# Fitting a minibinder to a DUF1499 domain, mutation by mutation

The surface that this 66-residue minibinder covered on its target, a DUF1499 domain-containing protein from the Terrabacteria group, was made mostly of loops. On one side, the target's N-terminus and a neighboring loop and strand formed a greasy patch of methionine, leucine and phenylalanine. On the other, serines, aspartates and arginines mingled with further nonpolar side chains.

Target sequence: MFNLAGKKPNNLGVKDGKLASCPGTPNCVSSQSDRPQEKIAPLPAVSISELKKVIASMERITIIEETNNYLYAEFKSKLMGFVDDVEFYLDEAANVIHVRSASRLGKSDLGVNRQRIEAIRAKLNT

Starting binder: SNADAFEIERDVMILADMYKQSPVYGRMLKGMNSDQAEALVRKVLRHYGITLTKSDMELMKKLLLQ

Co-folded model of the target and the binder:
Amino acid sequence: MFNLAGKKPNNLGVKDGKLASCPGTPNCVSSQSDRPQEKIAPLPAVSISELKKVIASMERITIIEETNNYLYAEFKSKLMGFVDDVEFYLDEAANVIHVRSASRLGKSDLGVNRQRIEAIRAKLNT
Amino acid sequence: SNADAFEIERDVMILADMYKQSPVYGRMLKGMNSDQAEALVRKVLRHYGITLTKSDMELMKKLLLQ
Repeated sequence: MFNLAGKKPNNLGVKDGKLASCPGTPNCVSSQSDRPQEKIAPLPAVSISELKKVIASMERITIIEETNNYLYAEFKSKLMGFVDDVEFYLDEAANVIHVRSASRLGKSDLGVNRQRIEAIRAKLNT
Repeated sequence: SNADAFEIERDVMILADMYKQSPVYGRMLKGMNSDQAEALVRKVLRHYGITLTKSDMELMKKLLLQ
């Protein structure tokens, strides 16, 4: 049978002030990409602790890693348990939180990764 | 809710892609008609205890056979 969770990526984390590039499939968004189909606005700068409170209120999430400037969470889909990997990098010099939200499996996400980041943005603004 | 329905549709798409990319199932699908494809999907989903709605099954078959 299929591995529904997929394989955890080996390119997670921040390297030289950057999250990993999106792989080119239309199931990834990044605030550090220049490609229109992948590009998303960064989040307003808040502490990782404050961001964590917003993330922890969302459904089917697991926080995997947290530091003073980085947060990584897995989001599982409701029906099949497919995993999206969501990373947040607080860039204090630029005063923003850079994001990358990517599905492990499939070719398209029907905008789920973008919708997730926009939902988080909305929660931060309240 | 609309958000839940959208995520379910995304999951159907991912599952269809996994079938098509499988060395075994992908080759089998090339020779199947709609009824055969549905039988294959139901057999596999039964293993996971999942039953698709009629509309989600039609989407799955459309994706598998295009």

Every structure and every change in binding described here was computed, not measured.

The binder's first helix lay across both regions. Its Glu7 and Arg10 formed salt bridges with target Arg60 and Asp84, respectively, while its Ile14, Leu15 and Met18 faced the greasy patch. Helices 2 and 3 reached the target's N-terminus. Each step below compared a variant with the incumbent, the best design up to that point, and its mutations were kept only if it ranked higher.

## Step 1: Arg10→Thr/Tyr19→Glu/Tyr48→Asp

This triple mutation was predicted to impair binding severely, and the variant could not be placed reliably on the target. Binder Arg10 had paired with target Asp84 and hydrogen-bonded to Ser103, while the tyrosines, on helices 1 and 3, had covered the target's N-terminus. Shortening the arginine and putting acids against nonpolar residues could each have been costly.

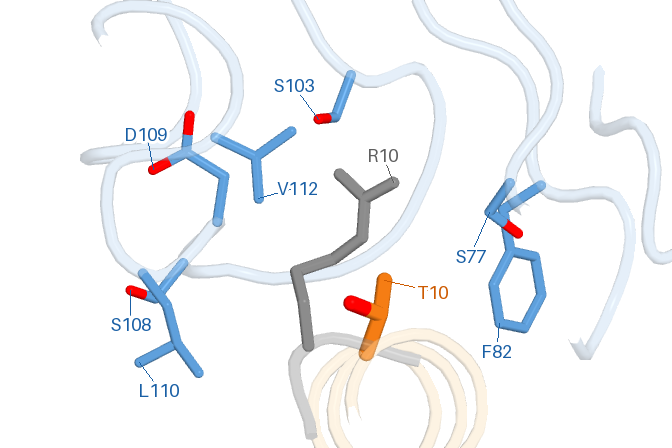
Arg10→Thr laid onto the earlier pose, with the old side chain gray, the new one orange and target residues, including Ser103, Asp109 and Leu110, blue. Dashes in these pictures mark polar contacts in a single prediction; the text follows the consensus of the predictions, so the two can differ.

## Step 2: Ile8→Asp

With Ile8→Asp in helix 1, the modelled interaction got much stronger, and this variant became the incumbent. Both side chains rested against target Leu79, but the binder's neighboring Glu7 gained a hydrogen bond to the backbone of target Lys78. An acid may have suited the nearby lysine's positive charge, or let the helix settle more favorably.

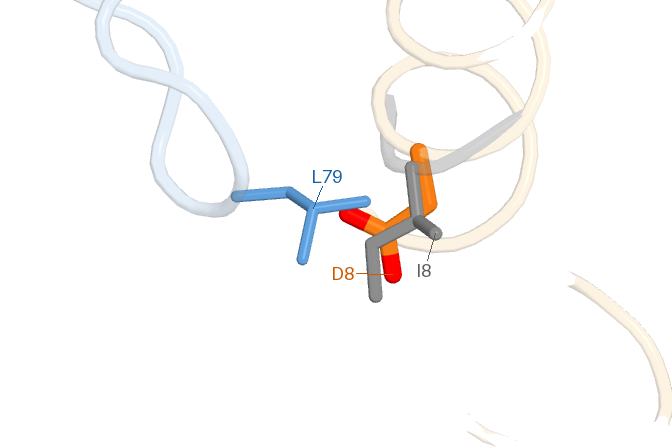
Ile8→Asp beside target Leu79.

## Step 3: Val12→Phe

Val12→Phe, also in helix 1, was expected to hurt binding. Valine had only grazed target Leu79 and Met80, whereas the ring pressed against both, and binder Met18 now reached target Leu4. These added contacts did not explain the setback, although fitting in a bulky ring may have carried a cost.

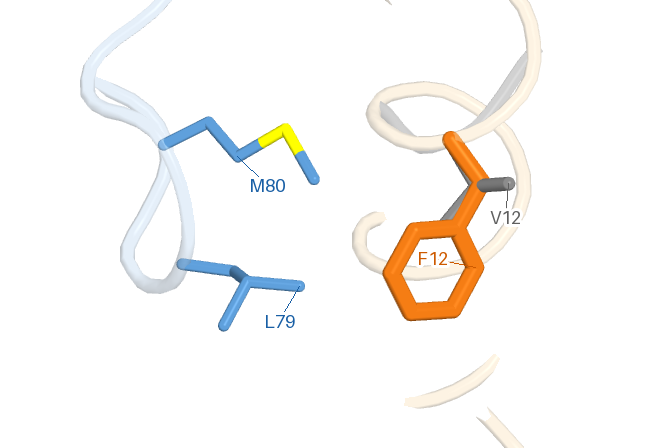
Val12→Phe next to target Leu79 and Met80.

## Step 4: Ser22→Ile/Tyr25→Trp/Val44→Met

Together, these mutations were predicted to destabilize the complex greatly, and no dependable binding arrangement emerged. The binder's Ser22, in a loop, and Tyr25, in helix 2, had touched target Phe2, while Val44 in helix 3 had met target Met1. Every replacement was larger, which suggested crowding around the target's N-terminus.

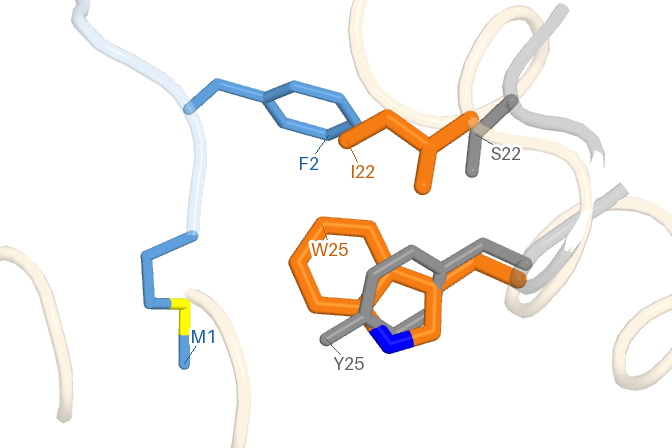
Ser22→Ile/Tyr25→Trp laid onto the earlier pose, near target Met1 and Phe2.

## Step 5: Val12→Ile/Ile14→Thr/Tyr19→Met

The modelled interaction became far weaker with this set of helix 1 mutations. Binder Ile14 had nestled against target Phe82, Leu105 and Gly106, but threonine met Met80 and Phe82 as the binder shifted. Met19 lacked the tyrosine's contact with target Phe2, and Ile12 only brushed target Leu79. This step alone could not apportion the blame.

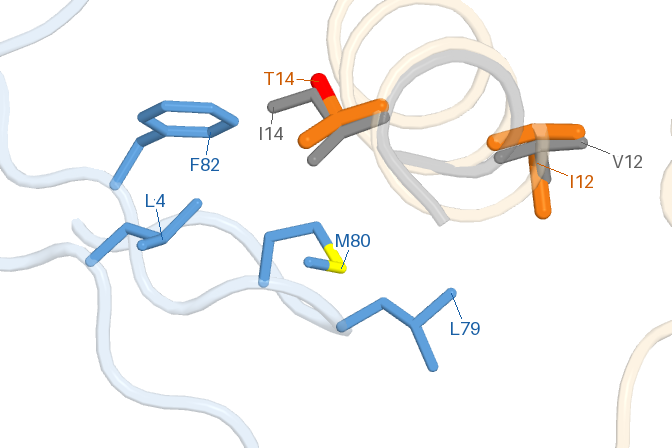
Val12→Ile/Ile14→Thr near target Leu79, Met80 and Phe82, with the old binder laid onto the new pose.

## Step 6: Glu9→Leu/Arg10→Trp

This pair was expected to hurt binding badly and left the binder's position uncertain. Both original residues had leaned on target Leu110 from helix 1. Leucine might have managed that too, but tryptophan had no positive charge to offer target Asp84, making the lost arginine the likelier cause.

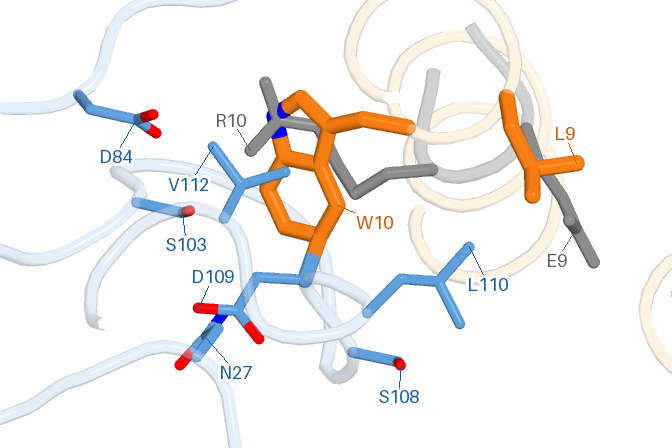
Glu9→Leu/Arg10→Trp with target Asp84, Ser103 and Leu110.

## Step 7: Asp11→Val/Gln21→Trp

Binding was predicted to suffer greatly from Asp11→Val/Gln21→Trp, with no convincing complex. Binder Gln21, at the end of helix 1, had made no lasting target contact. Asp11, mid-helix, had hydrogen-bonded to target Ser77 and the backbone of Met80. Valine's side chain could form neither bond, which probably left those groups without partners.

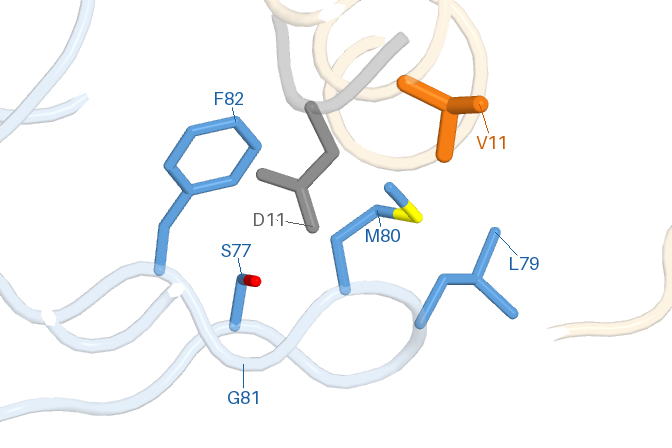
Asp11→Val with target Ser77, Met80 and Phe82.

## Step 8: Ile14→Thr

On its own, Ile14→Thr was predicted to impair binding sharply. Position 14 again left target Leu105 and Gly106 for Met80, keeping Phe82. As the binder moved, its Glu7 lost the hydrogen bond to target Lys78 and approached the like-charged target Glu59. The larger, fully nonpolar isoleucine apparently held the helix in register.

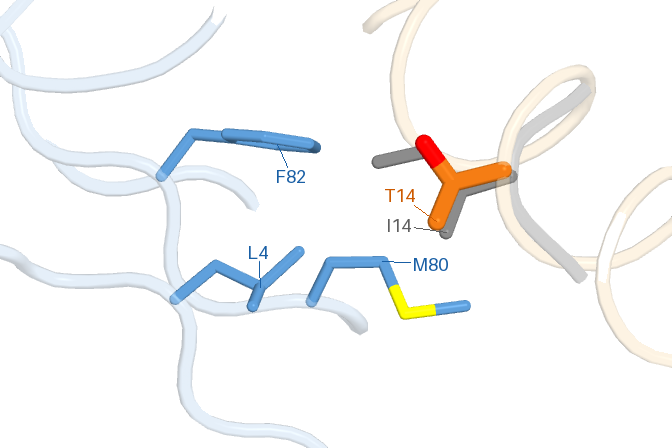
Ile14→Thr near target Leu4, Met80 and Phe82, with the old binder laid onto the new pose.

## Step 9: Asp8→Met

Asp8→Met made the modelled interaction much weaker. Methionine lay against target Leu79 just as aspartate and isoleucine had, so that contact could not account for the difference. With both nonpolar residues well behind aspartate, this position seemed to favor a short or negatively charged side chain.

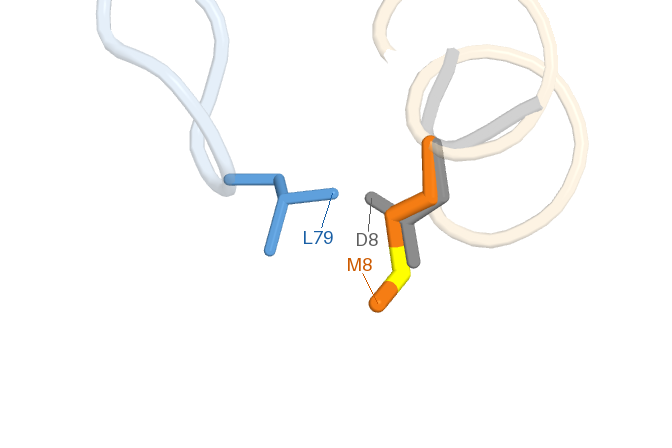
Asp8→Met beside target Leu79.

## Step 10: Ile14→Thr/Leu15→Phe/Ser34→Ala

This combination was predicted to destabilize the complex strongly. Binder Leu15 had touched target Met80, and phenylalanine added Phe2 and Leu79, while position 34 in helix 3 stayed out of the interface. However, Thr14 again lost target Leu105 and Gly106, and the binder slid. The threonine could have explained the result by itself, leaving the ring's effect unknown.

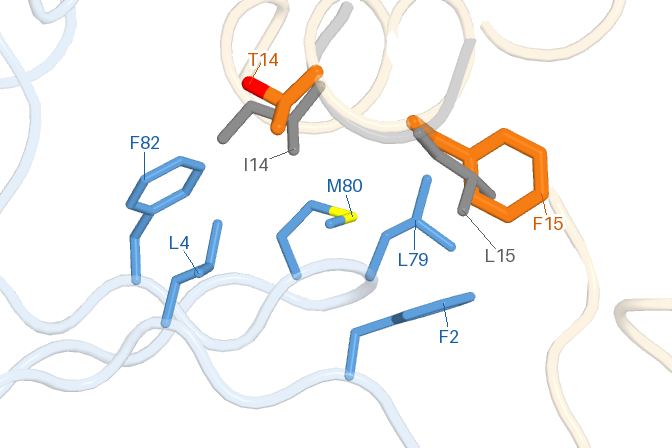
Ile14→Thr/Leu15→Phe near target Phe2, Met80 and Phe82, with the old binder laid onto the new pose.

## Step 11: Ile14→Thr/Leu15→Ala

Shrinking both neighbors with Ile14→Thr/Leu15→Ala was expected to hurt a great deal. In the displaced binder, Thr14 sat against target Met80 and Phe82, Ala15 touched target Leu79 and Met80, and Glu7 lost its salt bridge to target Arg60. Thr14 had now accompanied a shifted pose with leucine, phenylalanine or alanine beside it.

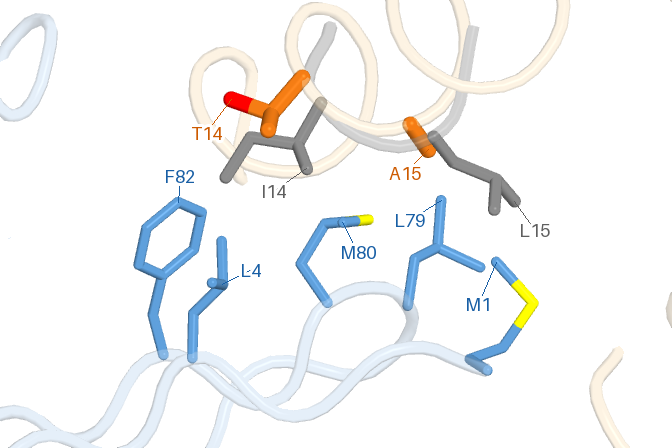
Ile14→Thr/Leu15→Ala near target Leu79, Met80 and Phe82, with the old binder laid onto the new pose.

## Step 12: Asp11→Asn

Asp11→Asn was predicted to impair binding heavily, and the binder found no well-defined seat. Asparagine is close to aspartate in shape but uncharged. In this sequence, the amide may have been a poorer hydrogen-bond acceptor for target Ser77 and the Met80 backbone.

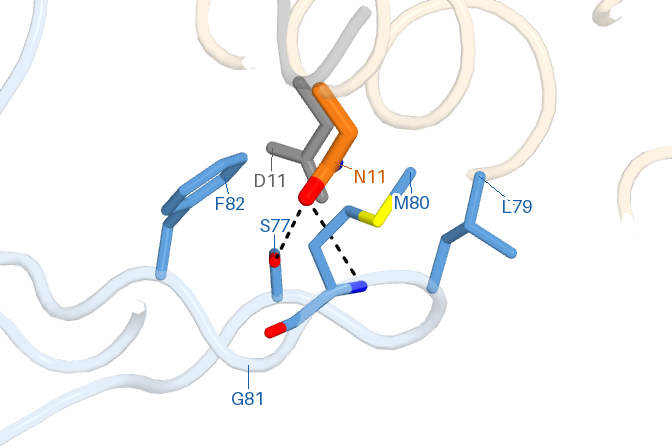
Asp11→Asn with target Ser77, Leu79, Met80 and Phe82.

## Step 13: Val12→Ala/Thr51→Gly

The modelled interaction weakened greatly with Val12→Ala/Thr51→Gly. Binder Val12 and the loop residue Thr51 had both skimmed target Leu79, and neither replacement kept a consistent contact. Elsewhere, binder Asp4 gained a salt bridge to target Lys78, and Phe6 settled onto target Leu110 and Val112. The contacts did not explain so large a drop, though glycine might have loosened the loop.

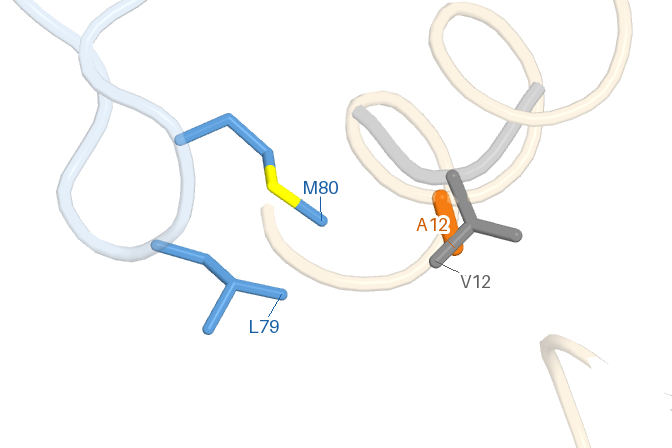
Val12→Ala near target Leu79 and Met80.

## Step 14: Phe6→Arg/Asp11→Asn

Predicted binding was essentially unchanged by Phe6→Arg/Asp11→Asn, so the incumbent stayed. Early in helix 1, position 6 traded target Gln115 for Leu110. Asn11 this time kept the hydrogen bonds to target Ser77 and Met80. Since Asp11→Asn alone had fared so poorly, Arg6 appeared to compensate, perhaps by steadying the helix. A charge at position 11 was therefore not always required.

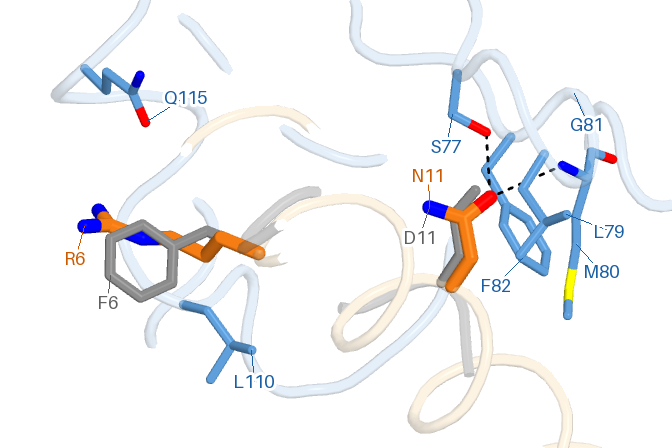
Phe6→Arg/Asp11→Asn with target Ser77, Met80, Leu110 and Gln115.

## Step 15: Arg10→Lys/Ile14→Glu

These mutations were predicted to destabilize the complex severely. Lysine kept the positive charge and the contacts with target Asp109, Leu110 and Val112, but lost arginine's bonds to Asp84 and Ser103. Binder Glu14 hydrogen-bonded to the backbone of target Gly106, yet gave up Leu105 and placed a charge against Phe82. Either change could have done the damage.

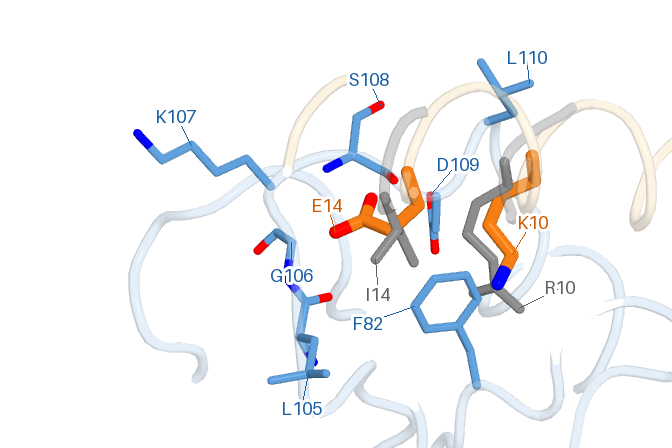
Arg10→Lys/Ile14→Glu with target Phe82, Gly106, Asp109 and Leu110.

## Step 16: Val12→Ile/Tyr25→Phe

Val12→Ile/Tyr25→Phe was expected to hurt binding substantially. Binder Ile12 made only glancing contact with target Leu79, and Phe25 no longer held target Phe2, although binder Asp11 gained a hydrogen bond to the Leu79 backbone. Uncovering Phe2 may have mattered, but the contacts gave little reason for such a large effect.

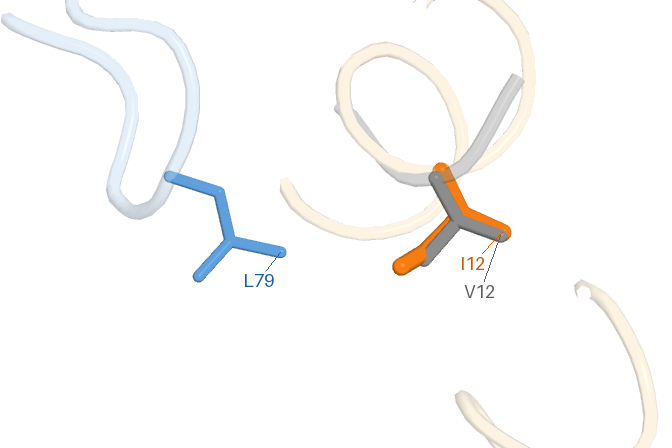
Val12→Ile near target Leu79, with the old binder laid onto the new pose.

## Step 17: Glu7→Met/Asp11→Leu/Asp17→Thr

Replacing these helix 1 acids made the modelled interaction far weaker and yielded no trustworthy placement. Binder Asp17 had no regular partner on the target. The likelier losses were Glu7's salt bridge to target Arg60 and Asp11's hydrogen bonds, which methionine and leucine side chains could not supply.

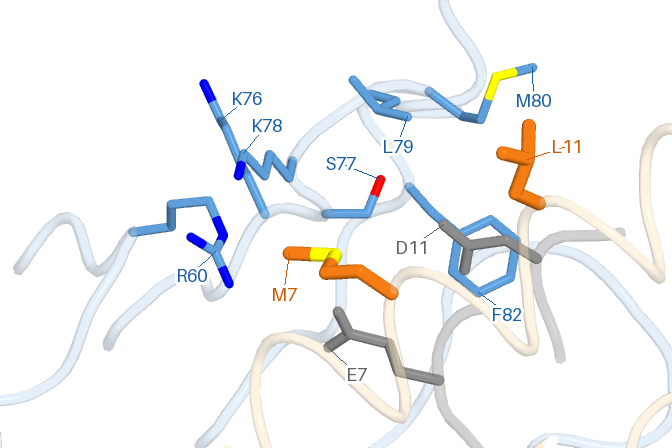
Glu7→Met/Asp11→Leu with target Arg60, Ser77, Lys78 and Met80.

## Step 18: Leu15→Phe/Tyr19→Met

This pair was predicted to improve binding and joined Asp8 in a new incumbent. Where binder Leu15 had touched target Met80, phenylalanine spanned Phe2, Leu4, Met80 and Phe82. Met19 preserved the contact with target Phe2, and binder Met18, Leu45 and Tyr48 also gained contacts on the greasy patch.

Fuller coverage of that patch was a plausible reason, though neither mutation was tested alone. Both had appeared in poorly ranked variants, in steps 5 and 10, but always alongside Ile14→Thr, which may have masked their value.

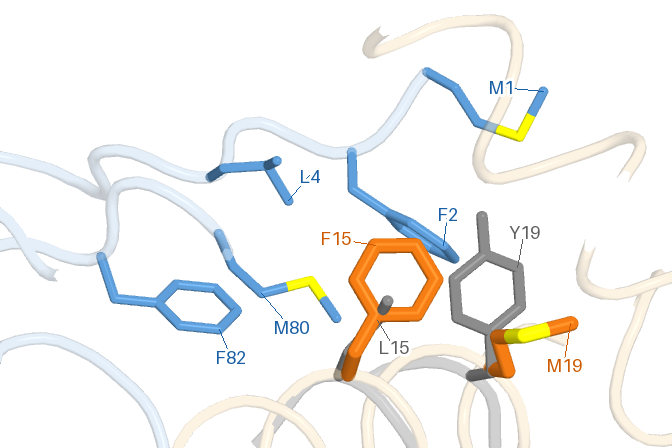
Leu15→Phe/Tyr19→Met with target Phe2, Leu4, Met80 and Phe82.

## Step 19: Phe6→Arg/Met13→Arg/Asp56→Gln

These mutations were predicted to stabilize the complex, and all were carried forward. Binder Phe6 had only brushed target Leu110, Val112 and Gln115, whereas arginine lay along Leu110 and Val112 and hydrogen-bonded to Gln115. Arg13 touched target Leu110 more lightly than methionine had, and position 56 in helix 4 remained at the fringe of target Leu79. The contacts and step 14 hinted at Arg6, with its nonpolar stem and polar tip, but its share was not isolated here.

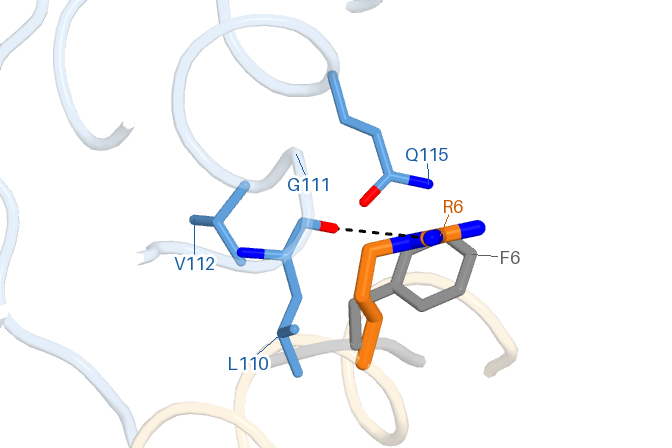
Phe6→Arg with target Leu110, Val112 and Gln115.

## The top-ranked design

The best design carried Phe6→Arg/Ile8→Asp/Met13→Arg/Leu15→Phe/Tyr19→Met/Asp56→Gln. Its predicted binding was far better than that of the starting binder, and its interface was modelled with confidence.

Final binder: SNADAREDERDVRIFADMMKQSPVYGRMLKGMNSDQAEALVRKVLRHYGITLTKSQMELMKKLLLQ

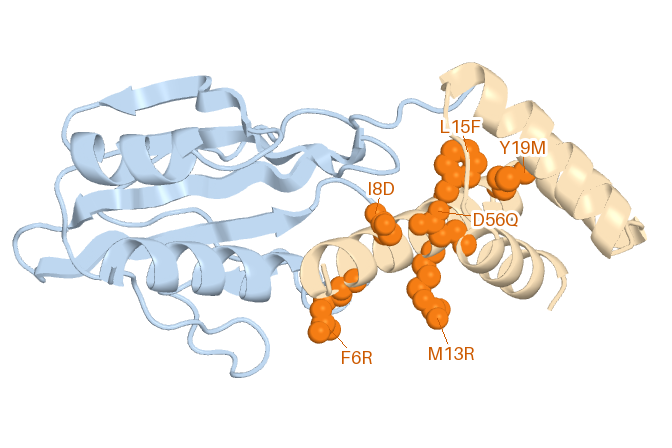
The whole final complex, with the target pale blue, the binder pale orange and side chains that differ from the start as orange spheres.

## What this target wants from a binder

The predictions favored a helix with precisely placed polar groups followed by a broad nonpolar face. Binder Arg10 engaged target Asp84 and Ser103, Asp11 bonded to target Ser77 and the Met80 backbone, and Glu7 paired with target Arg60. Aspartate was much preferred to isoleucine or methionine at position 8, and arginine at position 6 seemed to suit the surface around target Gln115.

On the nonpolar face, they favored isoleucine at binder position 14, bridging target Phe82 and Leu105. With that in place, binder Phe15 and Met19 together improved the modelled fit around target Phe2, Leu4 and Met80, flanked by the binder's Met18, Tyr25 and Tyr48.

The clearest things to avoid were threonine at position 14, phenylalanine at 12 and asparagine at 11 without Arg6. Variants that replaced Arg10, made position 11 nonpolar, otherwise altered Val12 or enlarged positions 22, 25 and 44 together also ranked far lower, although those warnings came only from combined mutations.